Designing a minibinder against a DUF2089 domain-containing protein

The target is a DUF2089 domain-containing protein from Lactobacillales.

Target sequence: MDWFVNLEREDQEFVKQLVIASGSLKQLAKIYQVSYPTVRMRLNTIIQKINFIEDNGANTFETKVMKLVIDEKLSLEVAKQIITDFREEQHE

Starting binder: NEDENLTKEEAIEKFEKYAKRVKRTAREVRRSGGSPEENNYIINLLYILAREYAKKVTERIARRDGDDNDEFFERAEKILAKLMKELEAQ

Modelled complex:
Amino acid sequence: MDWFVNLEREDQEFVKQLVIASGSLKQLAKIYQVSYPTVRMRLNTIIQKINFIEDNGANTFETKVMKLVIDEKLSLEVAKQIITDFREEQHE
Amino acid sequence: NEDENLTKEEAIEKFEKYAKRVKRTAREVRRSGGSPEENNYIINLLYILAREYAKKVTERIARRDGDDNDEFFERAEKILAKLMKELEAQ
Repeated sequence: MDWFVNLEREDQEFVKQLVIASGSLKQLAKIYQVSYPTVRMRLNTIIQKINFIEDNGANTFETKVMKLVIDEKLSLEVAKQIITDFREEQHE
Repeated sequence: NEDENLTKEEAIEKFEKYAKRVKRTAREVRRSGGSPEENNYIINLLYILAREYAKKVTERIARRDGDDNDEFFERAEKILAKLMKELEAQ
């Protein structure tokens, strides 16, 4: 399970505690002794990390395009167009 | 001969140079006039590239010289941490 092992240890513990709490953010706020908005923000950040890991592996086409930009072999303007067109073809 | 291992020092220098290029590219993305959603997507791609580079460099040195707690790994980790902070900043 690549997304889980790629999370930091503290994020892994948060996910575990969320499962133990049966998804109750109210209960999680009590466990971590923080406000509900703080727990919600923490969860949203972790969700973004998971989605990012699952959507963008290190060897994706898009990362290879941006590697060319970093190496100054391709302009950012062209790279943005390529990525935009690629994403449109992948979405329906 | 009390200098650090030349290969480890070269790896750090290359990583610092790579990190500077990534930061420059991120600034260019933020200045490019694209939507916040488009810009954040591209910044996240840069994030993946930076982590991949750091991982490859540290794994190569660990395989060659062994896994120890020497100065090299600490320096590489600091470079990555600083870069990640700058990529997350507006």

All structures and binding outcomes here are computed predictions, not measurements.

1. If the binder's second helix carried N44G and K55V, would it beat the starting design? Result: Most likely yes, by a wide predicted margin, and both edits carry forward. K55 has no stable contact, whereas V55 packs against target M41 and R42, plausibly aided by its hydrophobicity. G44 gives up most of N44's contact with target F52. The binder also shifts position, and neither edit can be credited alone.

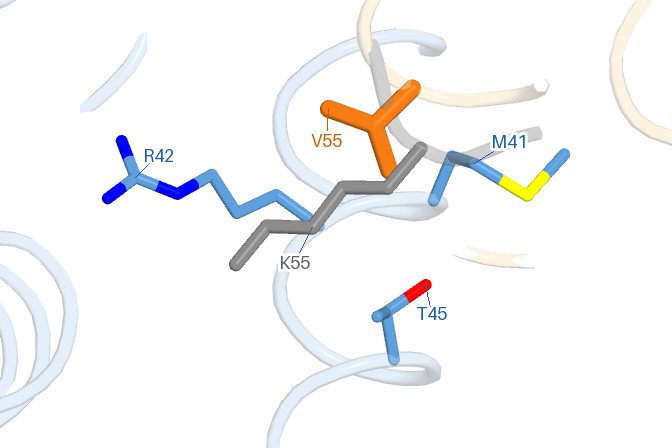
K55V beside target M41, R42 and T45, with the old binder overlaid on the new pose (old side chain gray, new orange, target blue). The close-ups each come from a single predicted structure, whose polar contacts are dashed; the text goes by what most predictions agree on, which may be fewer bonds.

2. Do V29K in helix 1 and V55M weaken or strengthen the grip? Result: They weaken it sharply, the prediction says. K29 keeps valine's contact with target L76 but brings a positive charge near target K80, which may repel it. M55 adds target T45 to its neighbors, with no net benefit.

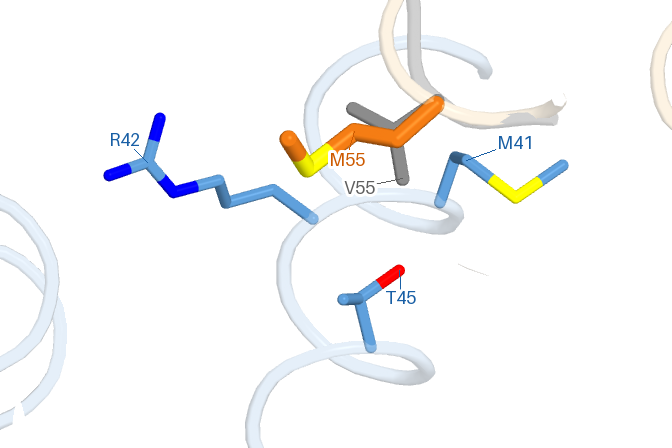
V55M with target M41, R42 and T45.

3. Would skipping L49H and E59L, both in helix 2, mean missing a better binder? Result: No, predicted binding declines steeply. L49 lies against target T63, M66, K67 and I70. Histidine loses M66 and probably suits this largely nonpolar patch poorly. L59 keeps target T38 and adds R42.

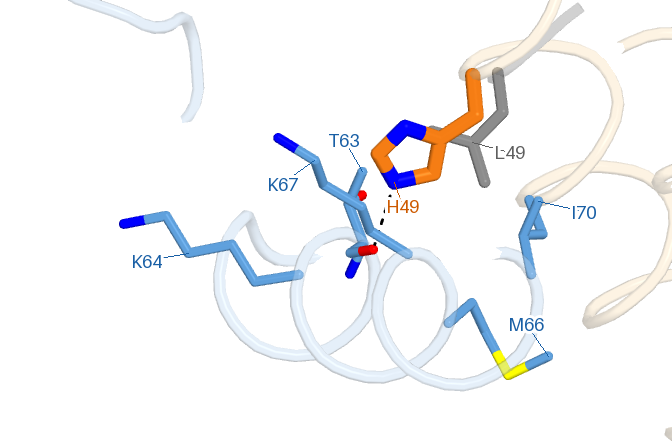
L49H with target T63, K64, M66, K67 and I70.

4. Do L49F, R51Q, E59Y and E77D bring stronger binding? Result: No, modelled binding weakens. F49 loses target T63 and M66. Q51, in helix 2, loses target N44 but hydrogen-bonds to Q48, while Y59 gains target Y32 and V34. In helix 3, the shorter D77 forfeits a hydrogen bond to target N44. The blame cannot be divided.

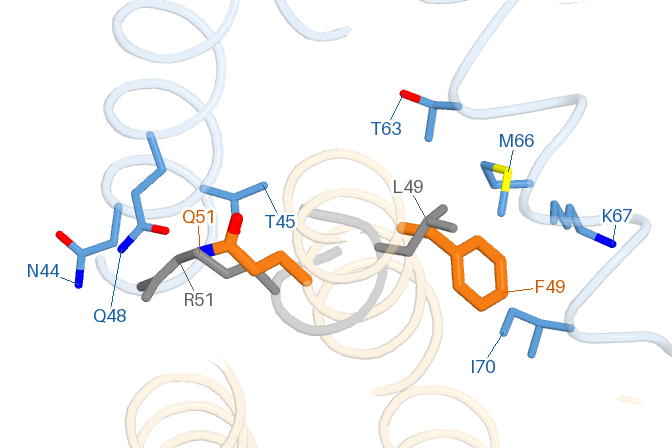
L49F and R51Q with target N44, T45, Q48, T63, M66, K67 and I70.

5. Would a variant with Y18F, G44R, R51L and A54L beat the best design so far? Result: Probably not; it is predicted to fall short. F18, in helix 1, adds target K67 to I70. R44 forms a salt bridge with target D55, and L54 packs on target M41. However, L51 loses target N44, and binder Y41 loses its hydrogen bond to target R87, losses that may outweigh the gains.

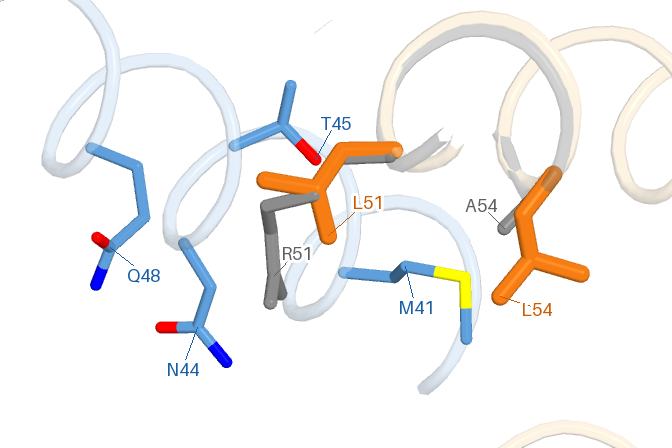
R51L and A54L with target M41, N44, T45 and Q48.

6. How do R21N, V29F, A54D and E77N affect the grip? Result: The predicted grip is much weaker. In helix 1, N21 still hydrogen-bonds to the backbone of target I70 but, being neutral, loses arginine's salt bridge with D71. N77 lets go of target M41 and N44. F29 adds target K80, and D54 only grazes target M41. The lost polar links may contribute.

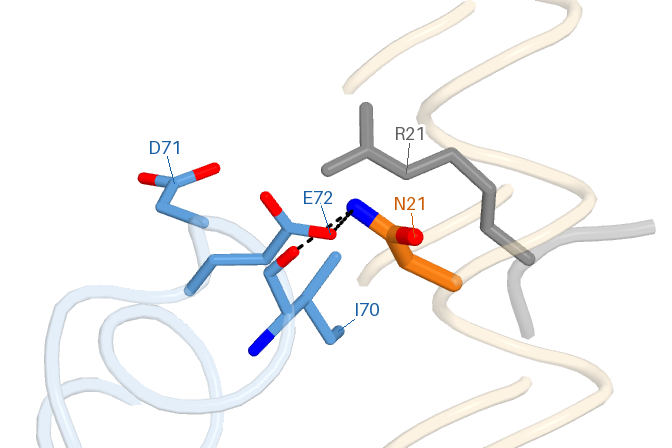
R21N with target I70, D71 and E72.

7. Would passing over Y18D, T25M, E28F and A54M cost us a better binder? Result: No, predicted binding is about the same. Along helix 1, M25 and F28 turn glancing contacts into packing on target L76, while D18 leaves target I70. M54 has no lasting contact. Gains and losses may cancel.

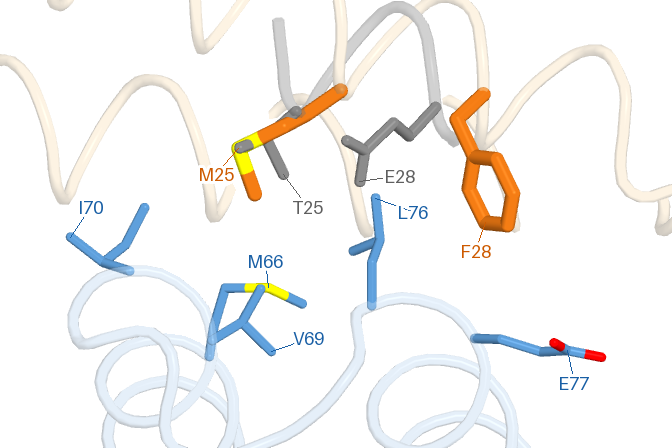
T25M and E28F with target M66, V69, I70, L76 and E77.

8. Do L49F and F73M yield stronger binding? Result: No, computed binding weakens greatly. F49 again loses target T63 and M66, suggesting that a rigid ring fits poorly here. M73, in helix 3, keeps target M41 and trades R40 for P37 and T38, so it may share responsibility.

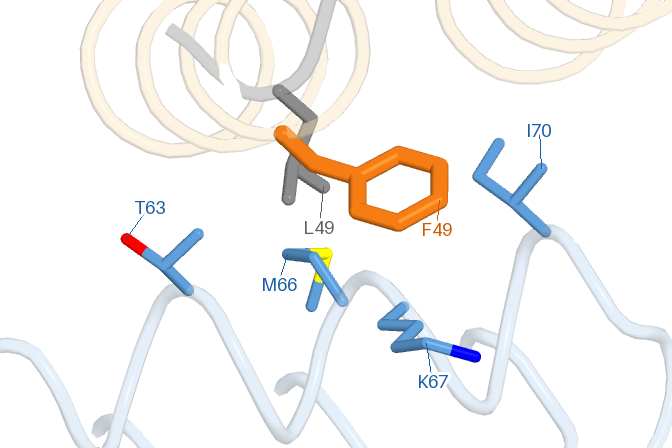
L49F with target T63, M66, K67 and I70.

9. If built, would the L46E and F72Y variant outdo the best design so far? Result: Probably not; it is predicted to fall far short. E46, in helix 2, touches target M66 and I70 as leucine does, but placing a charge against these hydrophobic side chains is likely costly. Binder position 72 has no stable contact either way.

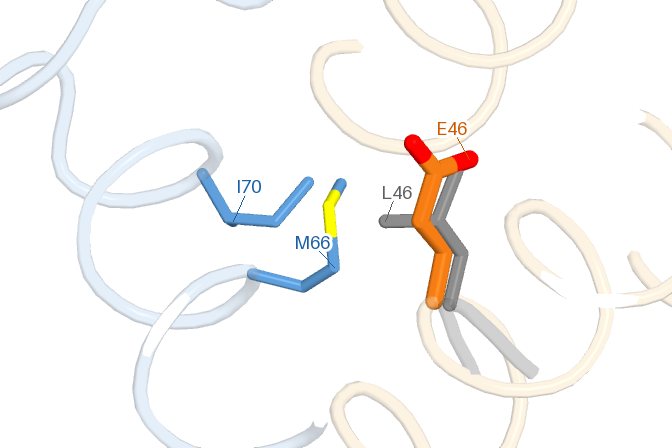
L46E with target M66 and I70.

10. Do Y18D, E28K, Y41N and L45S loosen or tighten the hold? Result: They loosen it greatly in the prediction. In helix 2, Y41 spans target F52, N56, A58, E62 and R87, yet N41 retains only N56. S45 keeps target T63 but loses F52, E62 and M66. D18 leaves target I70, and K28 merely brushes L76. Small polar residues probably leave the interface underfilled.

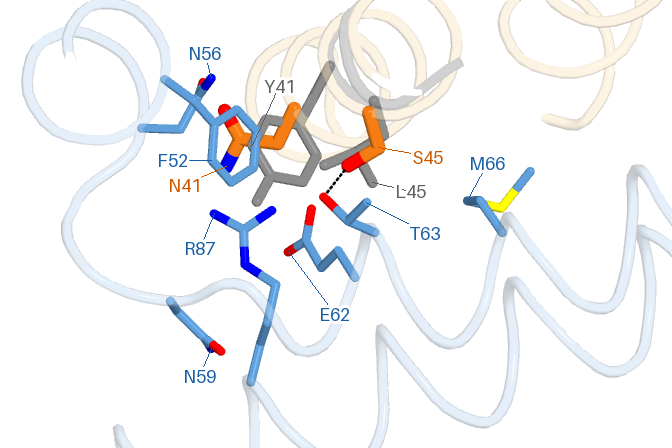
Y41N and L45S with target F52, N56, N59, E62, T63, M66 and R87.

11. Would dropping E52D and E59W mean missing an improvement? Result: No, expected binding is about equal. D52, in helix 2, preserves the salt bridge to target K49 but lies near acidic D11 as well as E8. W59 spreads beyond target T38 onto F14, Y32, V34, V39 and R42. That broader contact brings no net gain in this pairing.

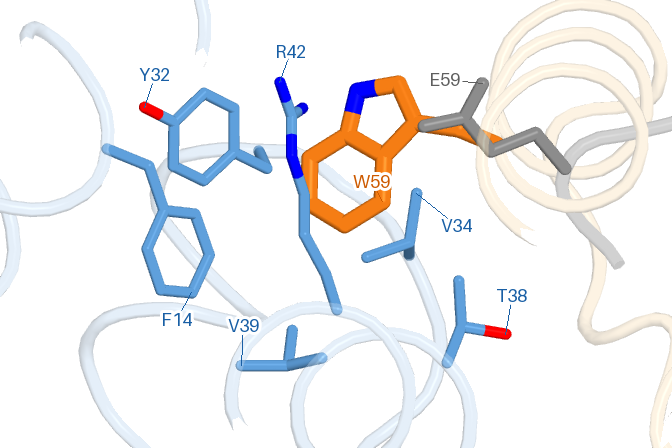
E59W with target F14, Y32, V34, T38, V39 and R42.

12. Do E52W and E77N strengthen binding? Result: No, predicted binding weakens. W52 hydrogen-bonds to target E8 and touches K67, but sacrifices the K49 salt bridge. N77 loses the hydrogen bond to target N44 and most contact with M41. Either lost acid could matter.

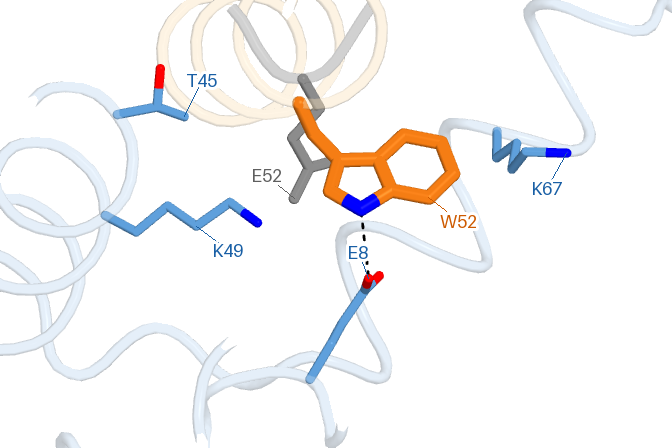
E52W with target E8, T45, K49 and K67.

13. Would a binder with A19V, I42L, L45F and K82E beat the best design so far? Result: Most likely yes; predicted binding improves, and all these edits carry forward. In helix 2, L42 adds target I83 to M66 and K80, and F45 adds target A58 to F52, E62, T63 and M66. Binder positions 19 and 82 make no stable target contact before or after. Fuller hydrophobic packing is a plausible cause, though no edit is tested alone.

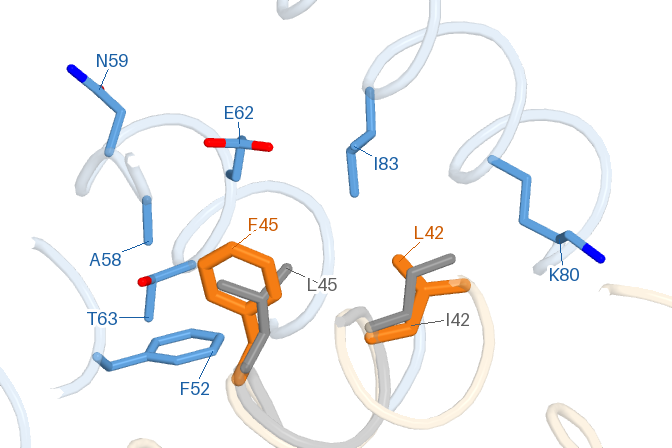
L45F and I42L with target F52, A58, N59, E62, T63, K80 and I83.

14. Do Y41E and L46F weaken or strengthen the grip? Result: They weaken it, as modelled. E41 forms a salt bridge with target R87 but loses A58 and E62, whose negative charge may repel it. F46 touches target M66 and I70, just as leucine does. Tyrosine's combination of ring and hydroxyl seems hard to replace.

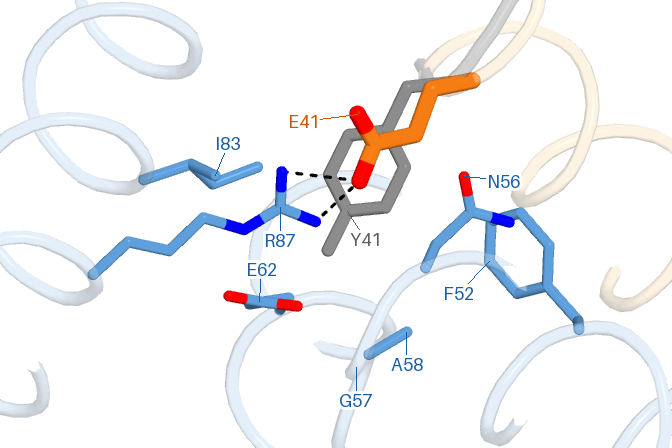
Y41E with target F52, N56, G57, A58, E62, I83 and R87.

15. Would leaving out L49V and D65E forfeit a better binder? Result: No, predicted binding is much the same. E65, in a binder loop, has no stable contact, like D65. V49 keeps target K67 and I70 but loses T63 and M66, just as phenylalanine does. Those losses alone therefore seem not to explain the earlier declines, and ring shape or the accompanying edits may matter more.

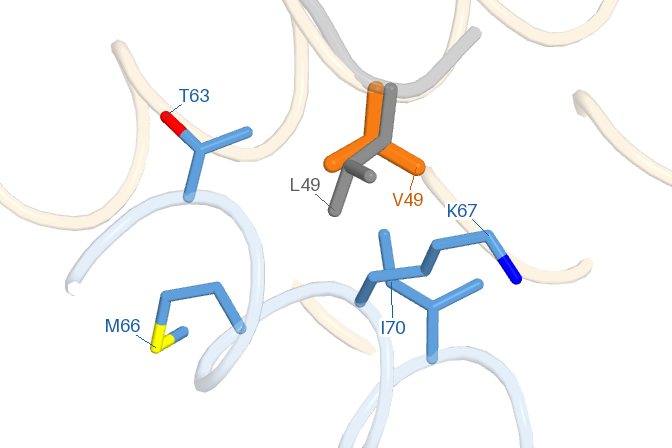
L49V with target T63, M66, K67 and I70.

16. Do G34E and I48M produce stronger binding? Result: No, computed binding weakens. M48, in helix 2, adds target F52 to Q48 and K49. E34, in a loop, loses glycine's faint touch on target K80 and may restrict the backbone. Small contacts come and go elsewhere, leaving no clear explanation.

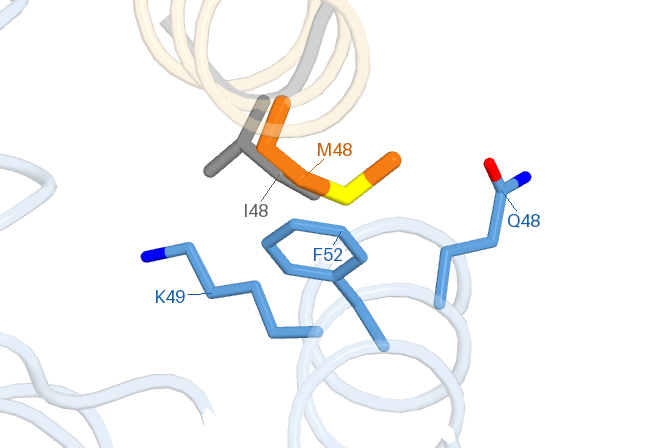
I48M with target Q48, K49 and F52.

The best design overall comes from step 13 and carries A19V, I42L, N44G, L45F, K55V and K82E. It is predicted to bind far better than the starting design, with a confidently modelled interface.

Final binder: NEDENLTKEEAIEKFEKYVKRVKRTAREVRRSGGSPEENNYLIGFLYILAREYAVKVTERIARRDGDDNDEFFERAEKILAELMKELEAQ

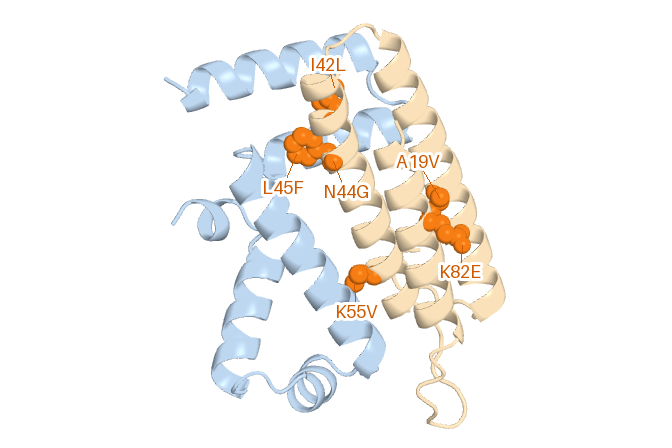
The final complex, with the target pale blue, the binder pale orange and side chains that differ from the start as orange spheres.

The predictions favor a largely hydrophobic face on binder helix 2. Y41 packs and hydrogen-bonds at target E62 and R87. L42, F45, L46 and a compact aliphatic residue at 49 cover the surface from target F52 through M66 and I70 to I83, while V55 meets target M41 and R42. At the edges, they favor keeping binder R21 near target D71 and an acid at 52 near target K49.

They disfavor charge at binder position 46, rings at 49, small polar residues at 41 and 45, glutamate at 41, and lysine at 29 beside target K80. Every step combines edits, so these preferences remain inferences, and extra contacts alone do not ensure better predicted binding.